The target is a HIT domain-containing protein, a member of the histidine triad family. Its binding site here was formed by an N-terminal segment, a nearby basic loop and the start of an acidic helix.

Target sequence: MIYENLLIKVEVEPSEIPWVKVFAKRKVKEFSDCTLEEKAEIFRVIDIIEKAMLSYFNADKINIASFGNILPQVHWHIMARFESDSYFPGPMWGKKQREPQLDLPDFDVFFTQLAKQL

Starting minibinder, 64 residues: SYFNAKTLIAIARQVFADKGFTLLKAKPTTIGGRRYIIFRLRDKEGKLRIYRLDRRTGNLIRLL

Co-folded model of the target and the binder:
């Protein structure tokens, strides 16, 4: 966990790519069950994370998605995707397309800097 | 700008209830021009806990 307040928490998903999850702190099942304040805080943080990932990693595309079939509590995935990652253009939980060719800057430095920006 | 106090108290009540804590009292407080809410809680074991919520940032810190 790299950041939290009353409304949200931000966790790192261990992966070959930079990947974080933004959770509503309340156990709310659907995004429409969030208050306006919770929705605004989620998207404020998503915007910061996306810009930081683009700047630091020079990603080919940022993917932003919300699911919840396994954990039915609102959370949003923010993933820095690369044409050379294992799964591009498919989802990270899909069919592996290749051995990854990623030469990325240090993730721990990035997440430390990101936490200060939130 | 500050988050709405009623909304923050409602959110906090549910967040704490999800942890098994019971919200006893919520008191809006201003310190040095900054607006906070002080929460008094009973944890799962029945012990007193006190948190301070910054209404501008949503940051929550434990005081006791």
């Amino acid at each position: 966990m790299i950041y939290e307040n009353l409304l949200i928490k931000v966790e790192v998903e261990p992966s070959e790519i930079p990947w974080v999850k933004v959770f509503a702190k309340r156990k709310v099942k659907e995004f429409s069950d969030c208050t306006l304040e919770e929705k605004a805080e989620i998207f404020r943080v998503i915007d910061i994370i996306e810009k930081a990932m683009l700047s630091y990693f020079n990603a080919d595309k940022i993917n932003i998605a919300s699911f919840g079939n396994i954990l039915p509590q609102v959370h949003w995935h923010i993933m820095a995707r690369f044409e050379s990652d294992s799964y591009f253009p498919g989802p990270m939980w899909g069919k592996k397309q290749r051995e990854p060719q990623l030469d990325l800057p240090d993730f721990d430095v990035f997440f430390t800097q990101l936490a200060k920006q939130l | 700008s500050y988050f709405n106090a009623k909304t923050l108290i409602a959110i906090a009540r549910q967040v704490f209830a999800d942890k098994g804590f019971t919200l006893l009292k919520a008191k809006p407080t201003t310190i040095g021009g900054r607006r906070y809410i002080i929460f008094r809680l009973r944890d799962k074991e029945g012990k007193l806990r006190i948190y301070r919520l910054d209404r501008r940032t949503g940051n929550l810190i434990r005081l006791l």

The binder laid its first helix across target residues L6, K25 to K27, T35, E37 and E38, while its fourth strand made a backbone hydrogen bond with target L6. All structures and outcomes were computed rather than measured, so every effect on binding is a prediction. Each variant made one change to the template, meaning the best design up to that point, and was compared with it.

## Variant 1: I11M

Changing I11 in the binder's first helix to methionine brought a large predicted loss. The isoleucine had sat among target L6, R26, T35 and E38. With methionine the binder could not be placed reliably, so there were no new contacts to inspect. A longer, more flexible chain may have fitted poorly where a compact, branched one had been. The template kept I11.

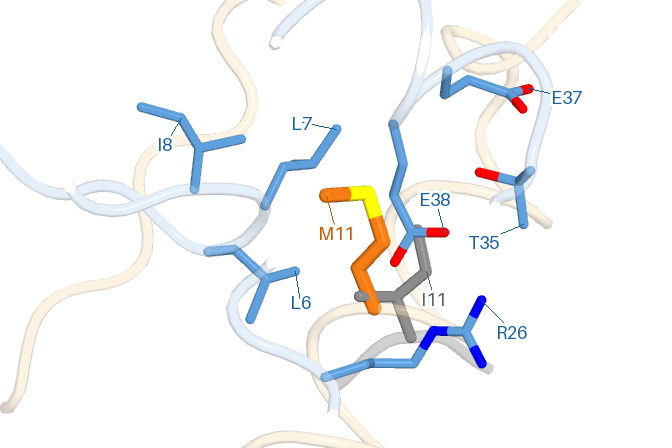
I11M laid onto the template's pose near target L6, R26, T35 and E38, with the old side chain gray, the new one orange and target residues blue. Only one of the repeated predictions is pictured each time, with dashes for its possible hydrogen bonds; some don't hold up in repeat predictions, and the text doesn't count them.

## Variant 2: G58A

G58A, in the fourth strand, gave a predicted gain. Glycine had offered only its backbone hydrogen bond to target L6. Alanine preserved that bond and set a methyl group against target N5 and L7, probably filling a small gap and perhaps also steadying the strand. This variant became the template.

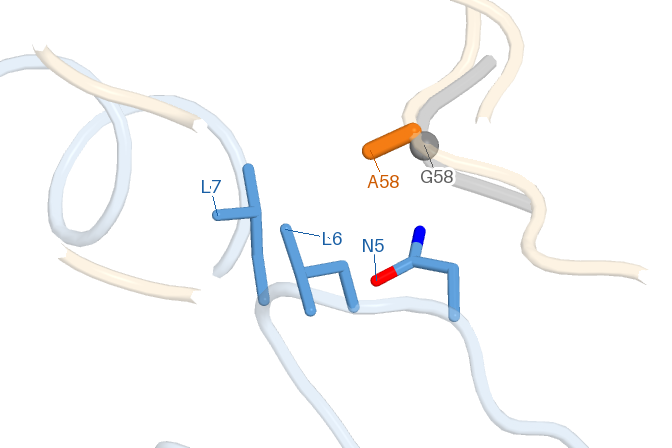
G58A beside target N5, L6 and L7.

## Variant 3: Q14W

A predicted loss followed from Q14W in the first helix. Tryptophan lay against target R26, as glutamine had, but binder V15 lost its contact with that arginine. Binder D18 also traded its hydrogen bond to the backbone of target K27 for a salt bridge with the same residue. The bulky ring seemed to disturb the neighboring packing, and the change was dropped.

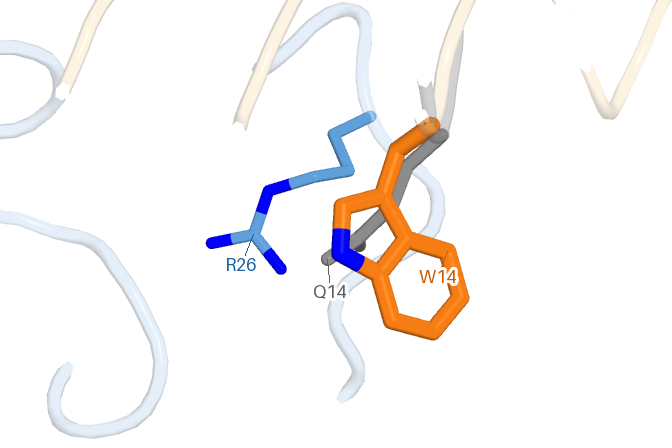
Q14W next to target R26.

## Variant 4: Q14E

At the same position, Q14E produced a predicted gain. Glutamate, close to glutamine in shape, still rested on target R26 and now formed a salt bridge with it. The charge pair apparently outweighed the loss of the hydrogen bond from binder D18 to the backbone of target K27. E14 was carried forward.

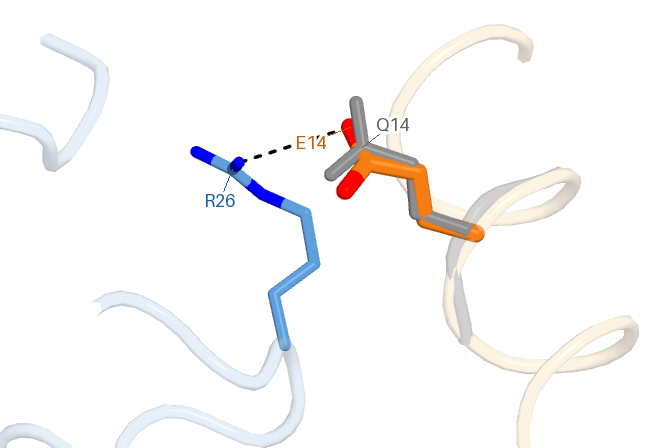
Q14E shown with target R26.

## Variant 5: D18T

Further along the helix, D18T came out as a predicted loss and was not kept. Both side chains touched target K27, so the contacts alone did not explain it. One plausible reason was that aspartate's negative charge suited this basic loop even without a direct salt bridge.

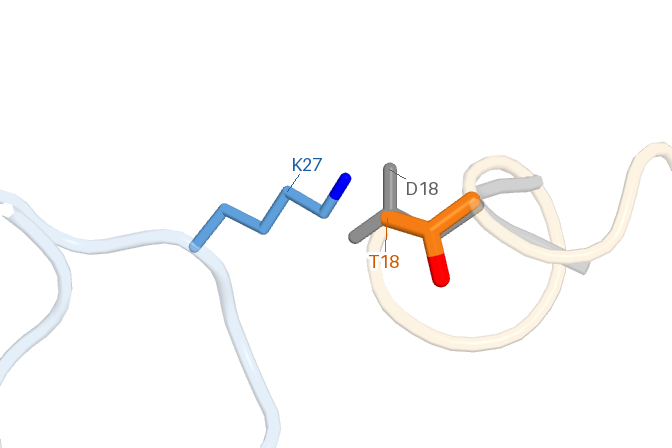
D18T alongside target K27.

## Variant 6: L24E

L24E, in the first strand, left predicted binding essentially unchanged. Neither leucine nor glutamate made lasting contact with the target, which probably explained why so sharp a switch in chemistry mattered so little. The template retained L24.

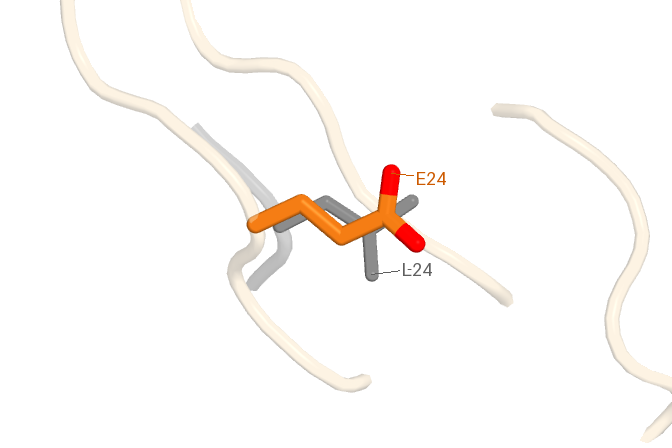
L24E, with no target residue near enough to be drawn.

## Variant 7: V15Y

Back in the first helix, V15Y led to a predicted loss. Valine had touched target L6, K25 and R26 together, whereas tyrosine reached only L6, and binder D18 came away from target K27. New contacts from binder F3 to target E41 and from binder L8 to target L7 did not compensate. The large ring may have levered this end of the helix off the basic loop. V15 stayed.

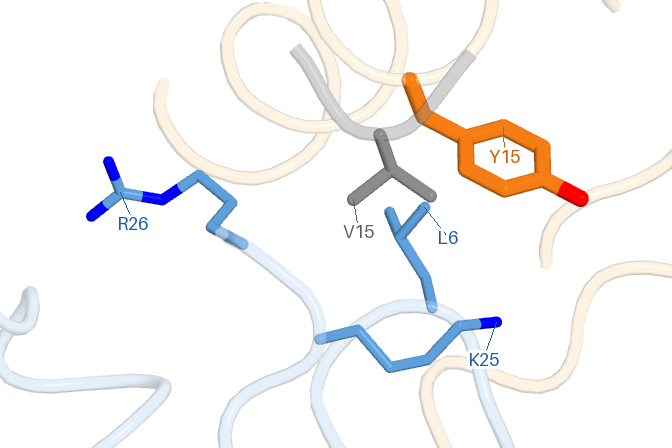
V15Y among target L6, K25 and R26.

## Variant 8: E14D

Shortening the helix's acidic side chain with E14D resulted in a predicted loss. Aspartate kept both the packing and the salt bridge with target R26, so no missing contact accounted for the difference. Glutamate's extra methylene may have allowed a better approach to the arginine, and glutamate is also generally more comfortable in a helix. The template held on to E14.

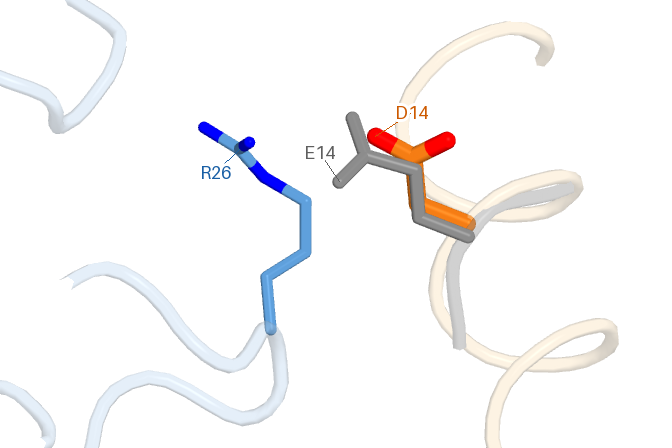
E14D beside target R26.

## Variant 9: A12K

With A12K, also in the first helix, there was a large predicted loss. Alanine's methyl group had rested against target L6, and the lysine variant yielded no trustworthy model of the complex. Most likely a long, charged side chain could not be accommodated so close to that leucine. The change was discarded.

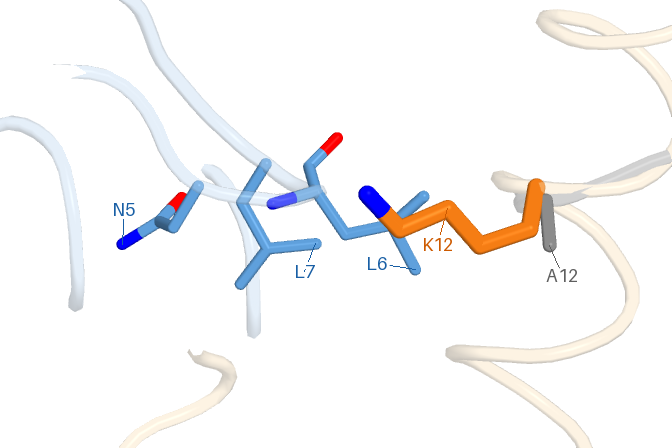
A12K superimposed on the template's pose, near target N5, L6 and L7.

## Variant 10: N4D

N4D, in the binder's N-terminal loop, was predicted to be about neutral. Asparagine and aspartate each only grazed target E37. The added negative charge might have repelled that glutamate, but the approach was presumably too glancing to matter. N4 remained in the template.

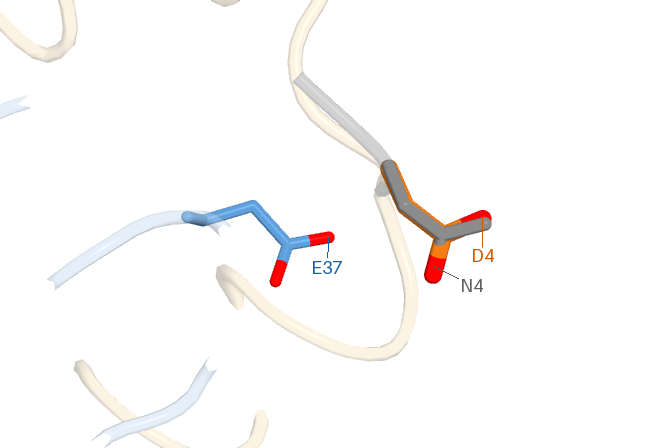
N4D near target E37.

## Variant 11: I11L

The isomeric change I11L in the first helix caused a large predicted loss. In this template, isoleucine contacted target L6, L7, R26 and E38; leucine retained only R26 and E38. Binder T7 also parted from target T35, and binder V15 from target R26. Together with the methionine result, this suggested that hydrophobicity was not enough and that the site depended on isoleucine's shape, with its branch close to the backbone. I11 was kept.

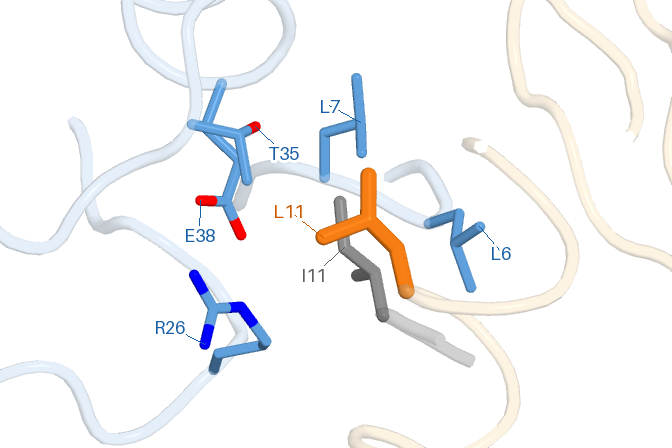
I11L surrounded by target L6, L7, R26, T35 and E38.

## Variant 12: F3V

In the N-terminal loop, F3V registered a predicted loss. The phenyl ring had spanned target L7 and E37, while valine merely brushed E37. Binder V15 lost touch with target R26, and the backbone hydrogen bond from binder T57 to target N5 disappeared too. The ring's reach may therefore have helped seat the binder as a whole, and F3 stayed in place.

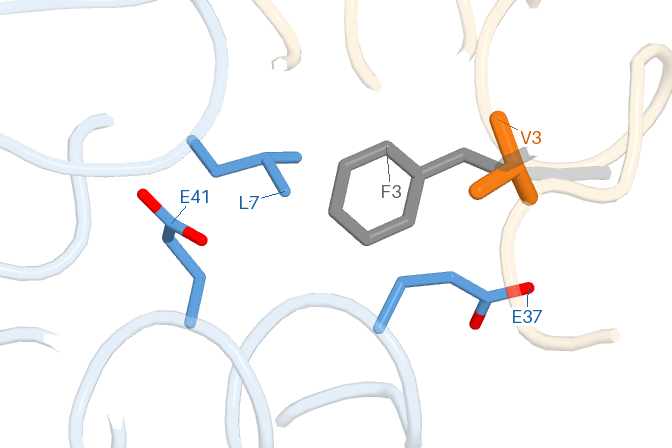
F3V with target L7, E37 and E41.

## Variant 13: F39L

F39L, in the second strand, delivered a predicted gain. Neither residue had a persistent contact with the target, but binder L60 now packed against target L6. The effect was probably indirect, with a smaller side chain inside the binder letting the fourth strand settle differently. L39 joined the template.

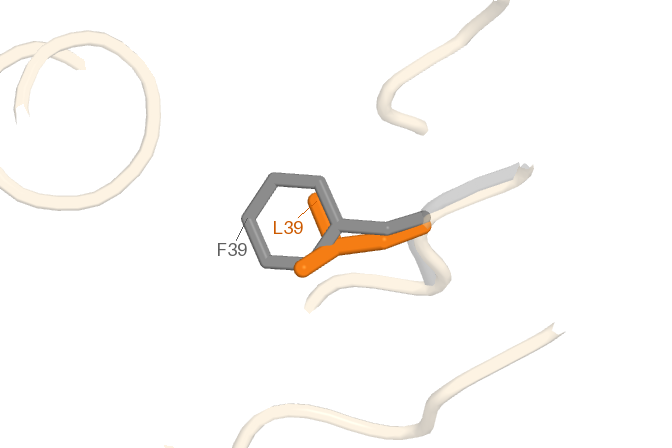
F39L, with no target residue within drawing range.

## Variant 14: N59R

On the fourth strand, N59R yielded a predicted gain. Asparagine in the template already made a hydrogen bond to target Y3. Arginine kept such a bond, packed against the tyrosine and added a hydrogen bond to the backbone of target L118. Its length and its several donor groups plausibly let it serve both partners at once. R59 was carried forward.

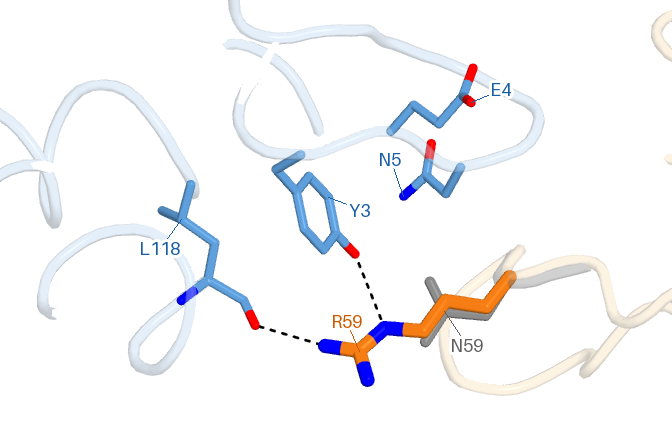
N59R near target Y3, E4, N5 and L118.

## Variant 15: R59L

R59L made no appreciable difference to predicted binding. Leucine gave up the hydrogen bonds to target Y3 and L118 and lay against target Y3 and N5. That packing may have made up for the lost polar contacts, which implied that those bonds were replaceable. The template stayed with arginine.

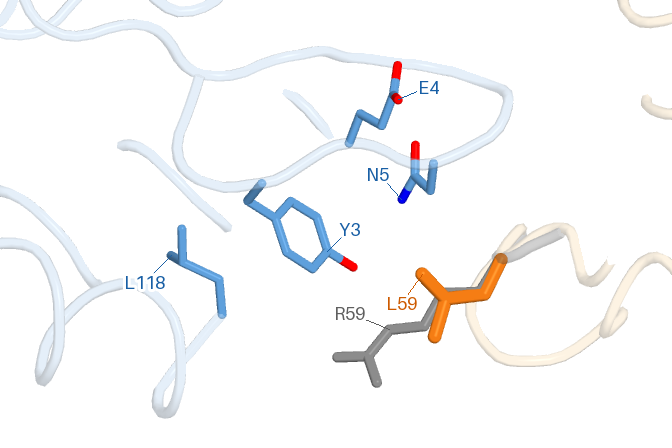
R59L beside target Y3, E4, N5 and L118.

## Variant 16: R59W

Predicted binding held roughly level with R59W. Tryptophan made a hydrogen bond to target Y3 but lacked arginine's packing there and its bond to target L118. The contacts did not show why this cost so little, though the position evidently tolerated quite different side chains. R59 was retained.

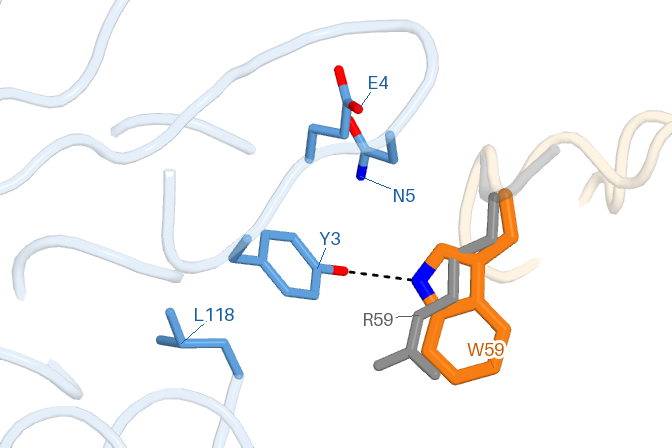
R59W shown with target Y3, E4, N5 and L118.

## Variant 17: L8I

L8I, early in the first helix, ended in a predicted loss and was set aside. Both isomers contacted target L6, leaving no obvious cause. Moving the branch toward the backbone may have subtly worsened the fit or made this turn of helix less favorable.

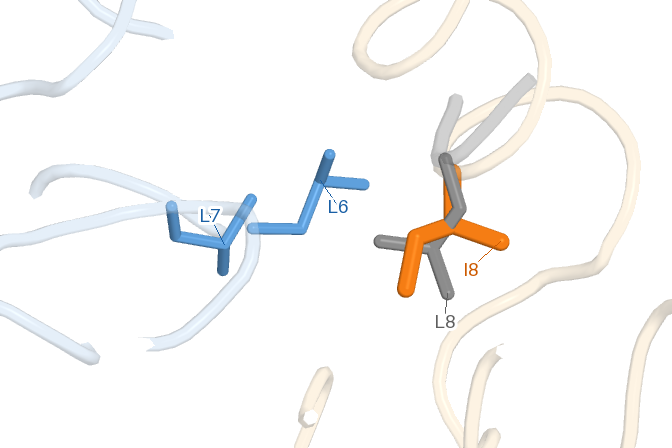
L8I next to target L6 and L7.

## Variant 18: A58H

For A58H in the fourth strand, the result was a predicted loss. Histidine preserved alanine's contacts with target N5 and L7 and the backbone bond to target L6. However, binder L8 separated from target L6, and binder R59 lost both its packing and its hydrogen bond with target Y3. The ring probably found room only by displacing other parts of the interface. The template kept A58.

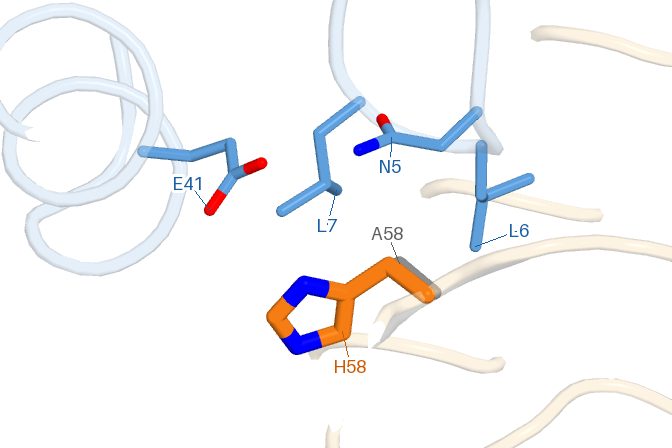
A58H among target N5, L6, L7 and E41.

## The best design

The best design was variant 14, which combined Q14E, F39L, G58A and N59R and showed a large predicted gain over the start.

Final sequence: SYFNAKTLIAIAREVFADKGFTLLKAKPTTIGGRRYIILRLRDKEGKLRIYRLDRRTARLIRLL

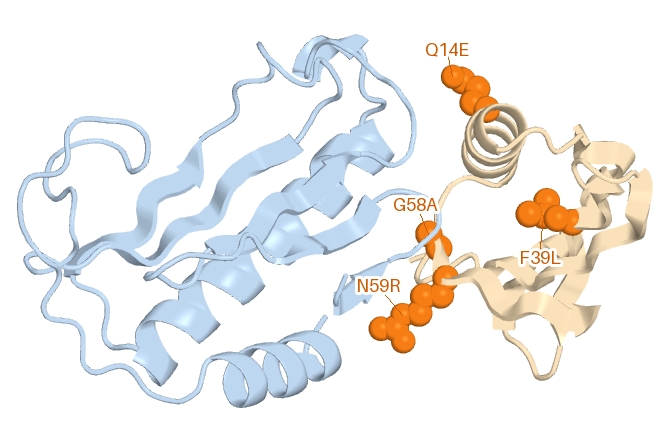
The whole final complex, with the target pale blue, the binder pale orange and the side chains that differ from the start as orange spheres.

## What the target wanted from a binder

The predictions favored a close-fitting hydrophobic surface around target L6, supplied by binder L8, I11, A12, V15, L53 and L60. Among the residues compared, they preferred leucine at binder position 8, isoleucine at 11, alanine at 12 and valine at 15. Beside this cluster, they favored an aromatic F3 on the binder reaching target L7 and E37, and a small A58 that packed on target N5 and L7 while bonding to the backbone of target L6.

Facing the target's basic loop, acidic binder residues did best, with E14 paired to target R26 and D18 against target K27. Binder position 59, next to target Y3, was more permissive: arginine improved on asparagine, and leucine and tryptophan did about as well as arginine. Away from the interface, leucine was preferred to phenylalanine at binder position 39.

The predictions argued most strongly against reshaping binder I11 or putting a long, charged residue at 12. They also disfavored bulky rings at binder positions 14, 15 and 58, shorter side chains at 3 and 14, isoleucine at 8 and threonine in place of the acid at 18.